User: The target is the NADH:ubiquinone oxidoreductase intermediate-associated protein 30 domain-containing protein from leotiomyceta.

Target sequence: MTPASQRFLFGGDQRWSPTNWTSSDDRVRGGSSYSTLTILPNNTVRLHGHLDITTLGGAGFASQRTTDDLSWDLSDADGLELDIAGSDGKVYTLVLKDRLLPKQPDGREQSTISWEYDFRTGERTILRVRWGDLRPTYRGREVDADPLDLRNVKRISIMVRSFFGRQEGDFLLDIASIAAFRRNQLA

Starting minibinder: MTKDEKYDKEFDKLNKEENKLQKQLIDLLKKEDEPNFEKKEEKIVKKIIEVGRKYRKAYKKYLGI

Advisor: All structures here are computed models of binder and target together, so every binding outcome is a prediction and not a measurement.

User: Binder Leu29, in the first helix, rests against the target's Arg166 and hydrogen-bonds to it through its own backbone. What does L29E do?

Advisor: The variant is less likely to bind, by the model, so the starting sequence remains the working design. No reliable placement emerges, leaving the new contacts unknown. Glutamate might seem a good partner for arginine, but this spot probably favors a nonpolar surface against the arginine's long stem.

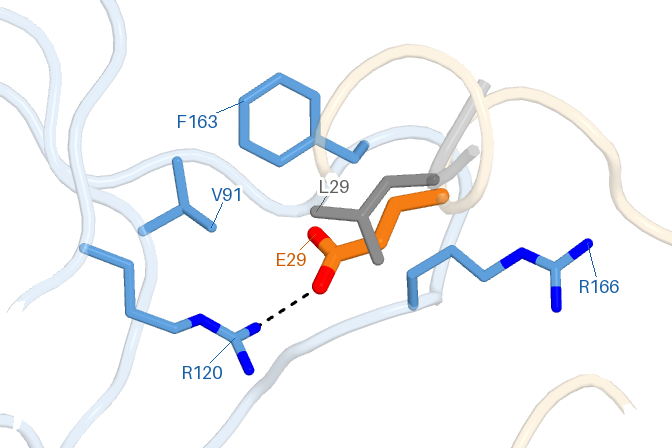
L29E near the target's Val91, Phe163 and Arg166, with the old side chain in gray, the new one in orange and target residues in blue. The close-ups each come from a single predicted structure, whose polar contacts are dashed; the text follows the consensus of the predictions, so the two can differ.

User: What about Y62N? Tyr62, near the end of the binder's second helix, lies against the target's Thr2 and Pro3.

Advisor: Binding becomes less likely in the model, and the swap is dropped. The binder again has no dependable position. Aromatic rings stack well on proline, and a small, polar asparagine presumably cannot supply that surface.

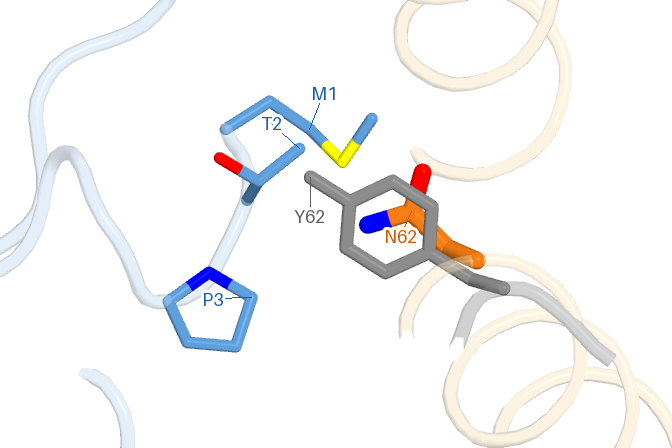
Y62N beside the target's Met1, Thr2 and Pro3.

User: Glu18, in the binder's first helix, leans on the target's Leu127. How does E18T fare?

Advisor: By the model it is far more likely to bind, and it becomes the working design. Thr18 only grazes Leu127. Elsewhere, binder Asp8 gains a hydrogen bond to the backbone of target Asn184, and binder Arg53 forms a salt bridge with target Glu123. The benefit may come from removing a charge beside a hydrophobic residue.

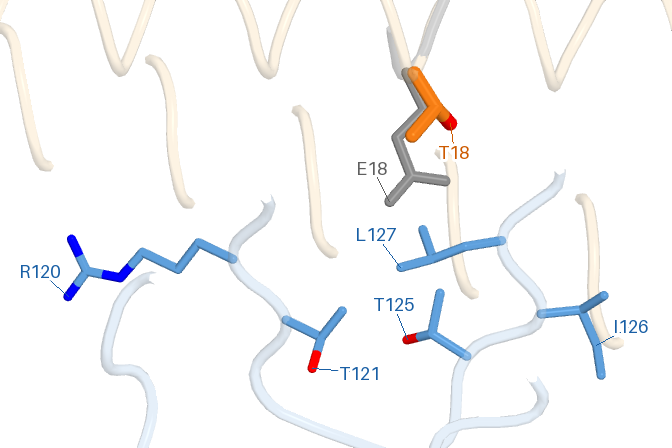
E18T with the target's Thr125, Ile126 and Leu127.

User: And E5D? Glu5, near the binder's N-terminus, sits against the target's Leu186.

Advisor: The model makes this variant far less likely to bind, so Glu5 stays. Asp5 loses Leu186 and merely brushes target Asn184, while at the binder's other end Leu63 leaves target Pro3. Since the charge is unchanged, the longer reach of glutamate probably matters.

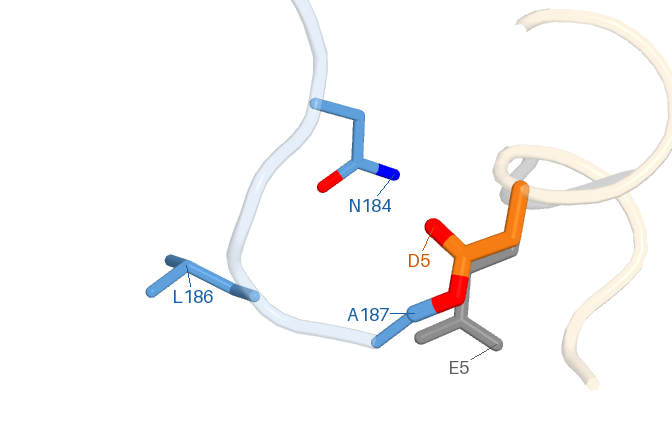
E5D near the target's Asn184, Leu186 and Ala187.

User: Binder Asn19, midway along the first helix, lies against target Tyr117 and hydrogen-bonds to it and to Asp133. What happens with N19G?

Advisor: The predicted chance of binding falls sharply, and the working design is unchanged. Gly19 hardly reaches Tyr117, and binder Asp8 loses its bond to target Asn184. Removing the side chain likely leaves a gap in the interface, and glycine also tends to loosen a helix.

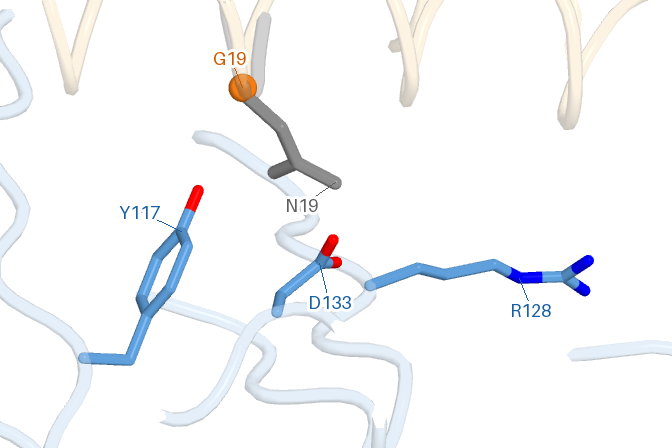
N19G facing the target's Tyr117, Arg128 and Asp133.

User: Val45, in the binder's second helix, is in contact with the target's Arg120. What does the model make of V45Q?

Advisor: It finds the variant far less likely to bind, and valine is kept. Gln45 still touches Arg120, so the contacts do not explain the drop. A compact, nonpolar side chain may simply fit better here.

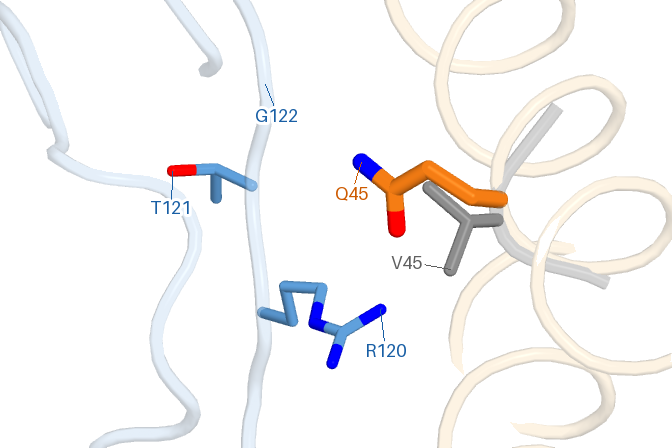
V45Q next to the target's Arg120, Thr121 and Gly122.

User: How about Q22A? Gln22, in the binder's first helix, nestles against target Phe119 and hydrogen-bonds to the backbone of Arg120.

Advisor: This one is far less likely to bind, by the model, and is set aside. The prediction settles on no trustworthy arrangement. Alanine has neither glutamine's reach nor its amide, which suggests that the fit of that side chain helps seat the helix.

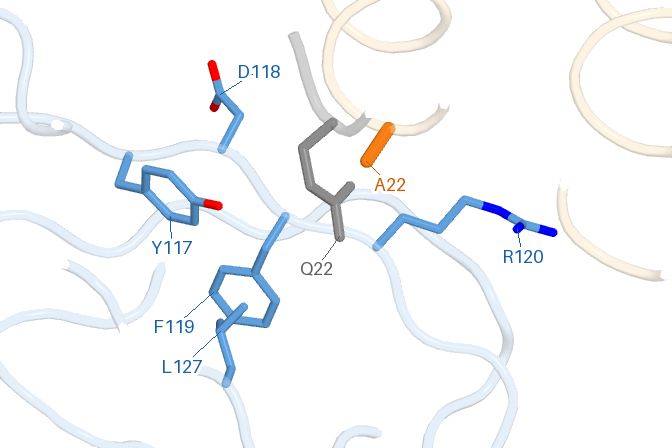
Q22A among the target's Tyr117, Phe119 and Arg120.

User: Tyr55, in the binder's second helix, covers the target's Ile126 and Arg128 and hydrogen-bonds to the arginine. What follows from Y55W?

Advisor: Modelled binding becomes much less likely, so the working design retains tyrosine. Trp55 covers the same residues without the hydrogen bond. Binder Asn15 also loses its bond to the backbone of Arg128, although binder Arg56 gains one to the backbone of target Arg124. In this setting, losing the polar links to Arg128 may be the cost.

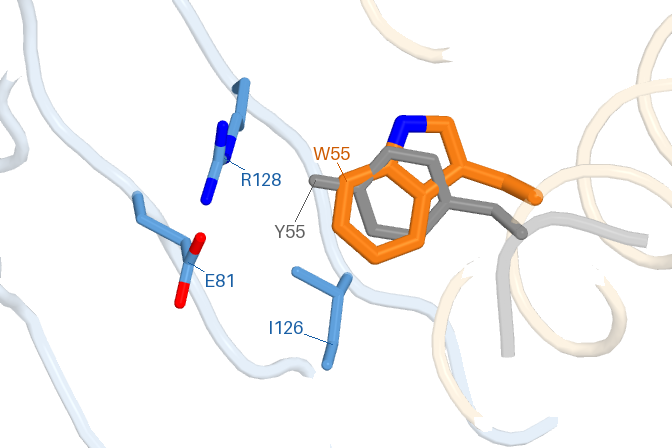
Y55W with the target's Glu81, Ile126 and Arg128.

User: Back at binder position 18, threonine only skims the target's Leu127. What about T18N?

Advisor: The variant is far more likely to bind, by the model, and takes over as the working design. Asn18 hydrogen-bonds to target Tyr117, and binder Tyr55 gains a bond to target Glu81. Some contacts go, including the salt bridge from binder Asp8 to target Arg183. A neutral amide plausibly suits this spot because it can meet the tyrosine's hydroxyl without bringing back a charge.

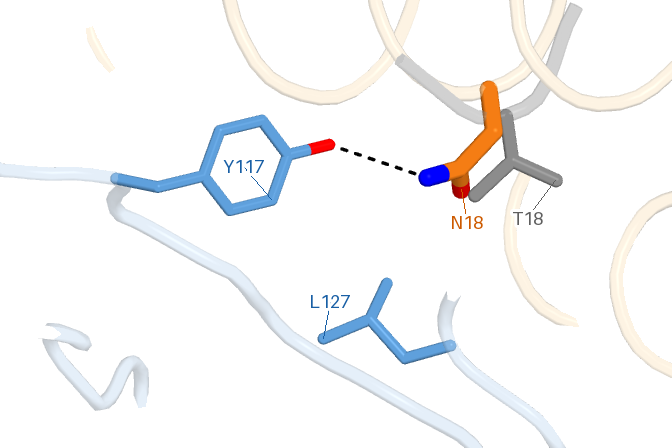
T18N near the target's Tyr117 and Leu127.

User: What about N15D+L29W+Y55W+K60E? Binder Asn15 hydrogen-bonds to the backbone of target Arg128, and Leu29 rests on Phe163 and Arg166, with a backbone bond to the latter. Tyr55 covers Ile126 and Arg128 and bonds to Glu81 and Arg128. Lys60, in the second helix, has no lasting target contact.

Advisor: Together they make binding more likely in the model, and all four enter the working design. Asp15 lies against target Arg128 and Arg130, forming a salt bridge with Arg130. Trp29 keeps leucine's contacts and extends to target Val91 and Gln167. Trp55 keeps the packing but loses tyrosine's hydrogen bonds, and Glu60 has no steady partner. Binder Asn18 also loses its bond to target Tyr117, and binder Glu41 its salt bridge to target Arg120.

The broader ring at 29 and the new charge pair are plausible contributors, but no single swap can take the credit. Y55W was unfavorable alone on an earlier design, so it may be tolerated here or outweighed by the others.

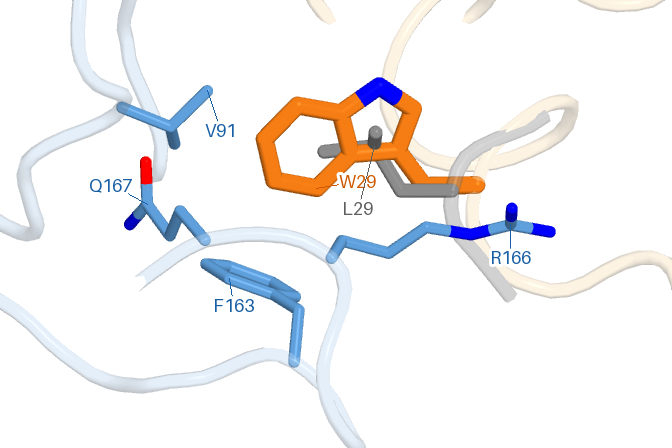
The L29W swap with the target's Val91, Phe163, Arg166 and Gln167.

User: Ile48, in the binder's second helix, makes only glancing contact with target Arg120. How does I48E turn out?

Advisor: By the model, it is far less likely to bind, and Ile48 stays. Glu48 does form a salt bridge with Arg120, but the binder shifts on the target. Binder Asp12 no longer nestles against target Arg183, nor Asp15 against Arg128 and Arg130. The new pair seems to come at the expense of the wider fit.

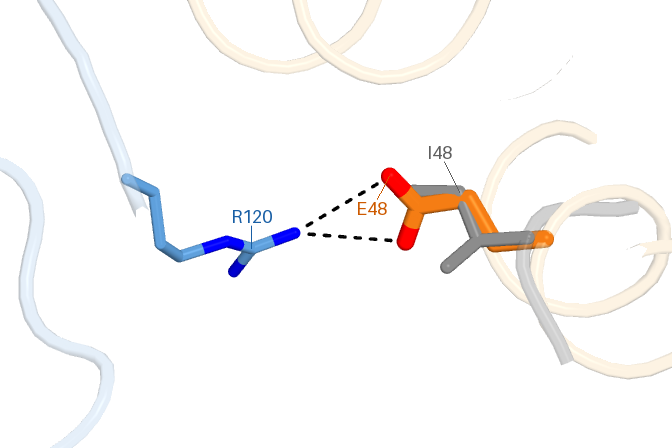
I48E beside the target's Arg120, with the old binder laid onto the new pose.

User: Binder Asn19 now hydrogen-bonds to target Tyr117 and Asp133 and presses against the aspartate. What does N19V do?

Advisor: It is about as likely to bind, by the model, so the working design keeps asparagine. Val19 touches both residues without side-chain hydrogen bonds. Farther away, binder Tyr59 gains contact with target Thr2, and binder Arg56 loses its salt bridge to target Asp83. Taken with the glycine result, this suggests that filling the space matters more than making those bonds.

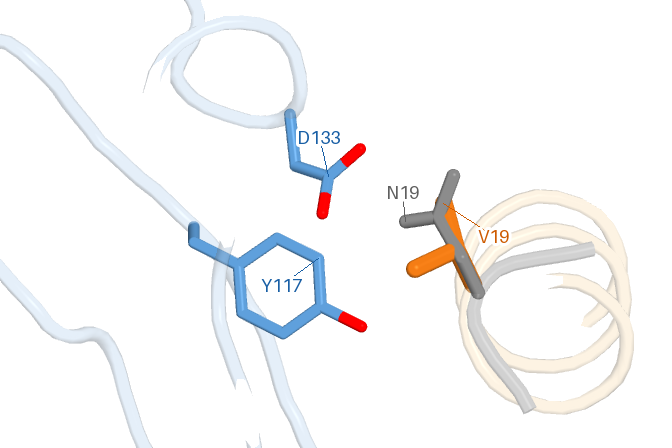
N19V facing the target's Tyr117 and Asp133.

User: And Q22H? Binder Gln22 now sits against target Tyr117 and Phe119, still bonded to the backbone of Arg120.

Advisor: The model rates binding far less likely, and glutamine is retained. His22 preserves the backbone bond and the Phe119 contact, but trades Tyr117 for contact with Arg120. That hydrogen bond alone is apparently not enough. With both alanine and histidine faring poorly, the site seems to favor glutamine's length and flexible shape.

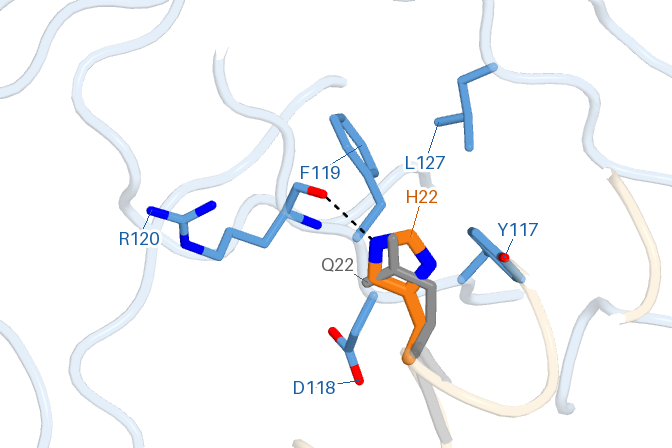
Q22H among the target's Tyr117, Phe119 and Arg120.

User: Glu41, in the binder's second helix, currently has no stable contact with the target. What happens with E41Y?

Advisor: The variant comes out far less likely to bind in the model and is not carried forward. Tyr41 only brushes target Val91 and Arg120, while binder Phe37 loses contact with target Arg166. The bulky ring may disturb its neighbors, or the lost negative charge may matter near these arginines.

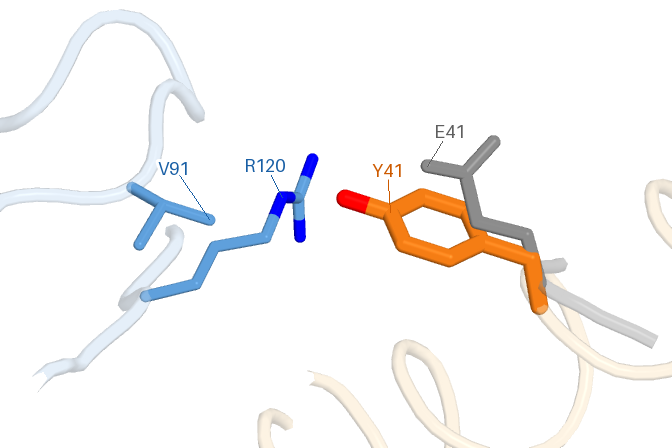
E41Y near the target's Val91 and Arg120.

User: Binder Asp15 lies against target Arg128 and Arg130, with a salt bridge to the latter. What comes of D15R?

Advisor: The predicted likelihood of binding hardly changes, and Asp15 remains. Arg15 touches both arginines, bringing a like charge close to Arg130, but it also forms a salt bridge with target Asp133. Binder Asn18 regains its bond to target Tyr117. This patch offers partners of either charge, which may explain why the reversal is tolerated.

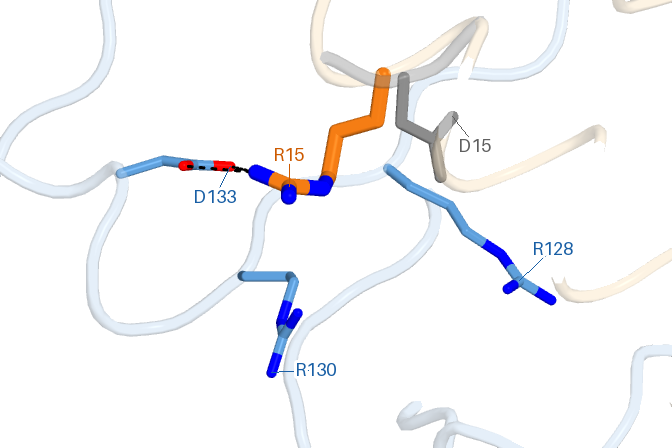
D15R with the target's Arg128, Arg130 and Asp133.

User: How does E5K+N19G+I48L+R56K fare? Binder Glu5 rests on target Leu186, Asn19 bonds to Tyr117 and Asp133, and Ile48 grazes Arg120. Arg56, in the second helix, forms a salt bridge with target Asp83 and lies against Ile126 and the like-charged Arg124.

Advisor: The combination is far less likely to bind, by the model, and none of it is kept. There is no reliable complex from which to read new contacts. N19G is a suspect, given its earlier result alone, but the effects of these swaps cannot be separated.

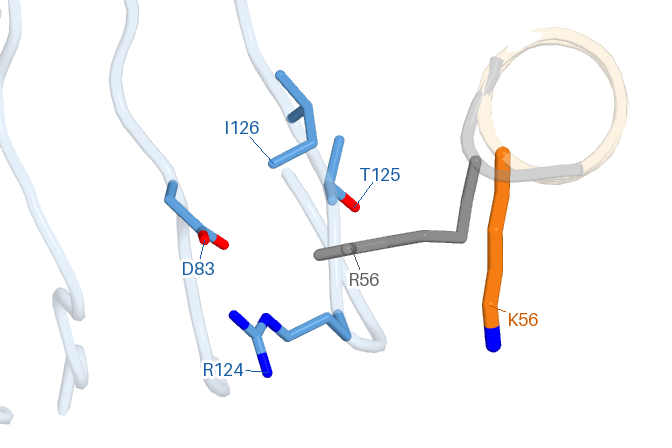
The R56K swap near the target's Asp83, Arg124 and Ile126.

User: Which design is best overall, and what does this target want from a binder?

Advisor: The best carries N15D+E18N+L29W+Y55W+K60E relative to the start. By the model it is far more likely to bind, and its interface is predicted with confidence.

Final sequence: MTKDEKYDKEFDKLDKENNKLQKQLIDLWKKEDEPNFEKKEEKIVKKIIEVGRKWRKAYEKYLGI

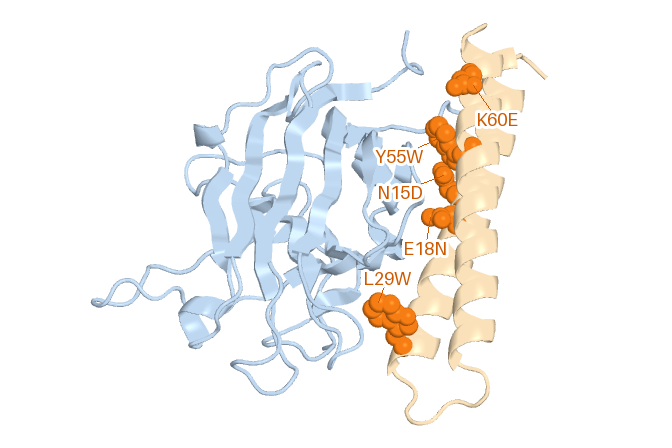
The final complex, with the target in pale blue, the binder in pale orange and the side chains that differ from the start as orange spheres.

Along the binder's first helix, the predictions favor glutamine at 22, fitted against target Tyr117 and Phe119 and bonded to the backbone of Arg120. They favor a small neutral residue at 18, with asparagine the best tried, and a space-filling asparagine or valine at 19. Position 29 suits a hydrophobic side chain against target Phe163 and Arg166, though tryptophan is tested only alongside other swaps. Glu5 reaches target Leu186, while binder Asp8 and Asp12 pair with target Arg183, and Asp12 with Arg130 too. Position 15 accepts either aspartate or arginine.

On the second helix, the predictions favor keeping Val45 and Ile48 near target Arg120, glutamate at 41 and tyrosine at 62 against target Pro3. Aromatic residues at 55 and 59 cover target Ile126, although tryptophan has no demonstrated advantage over tyrosine at 55.

The predictions argue against shortening the side chains at 5, 19, 22 and 62, putting a ring at 22 or 41, or making 45 polar. They also discourage replacing the hydrophobic residues at 29 and 48 with glutamate, even though a target arginine lies beside each.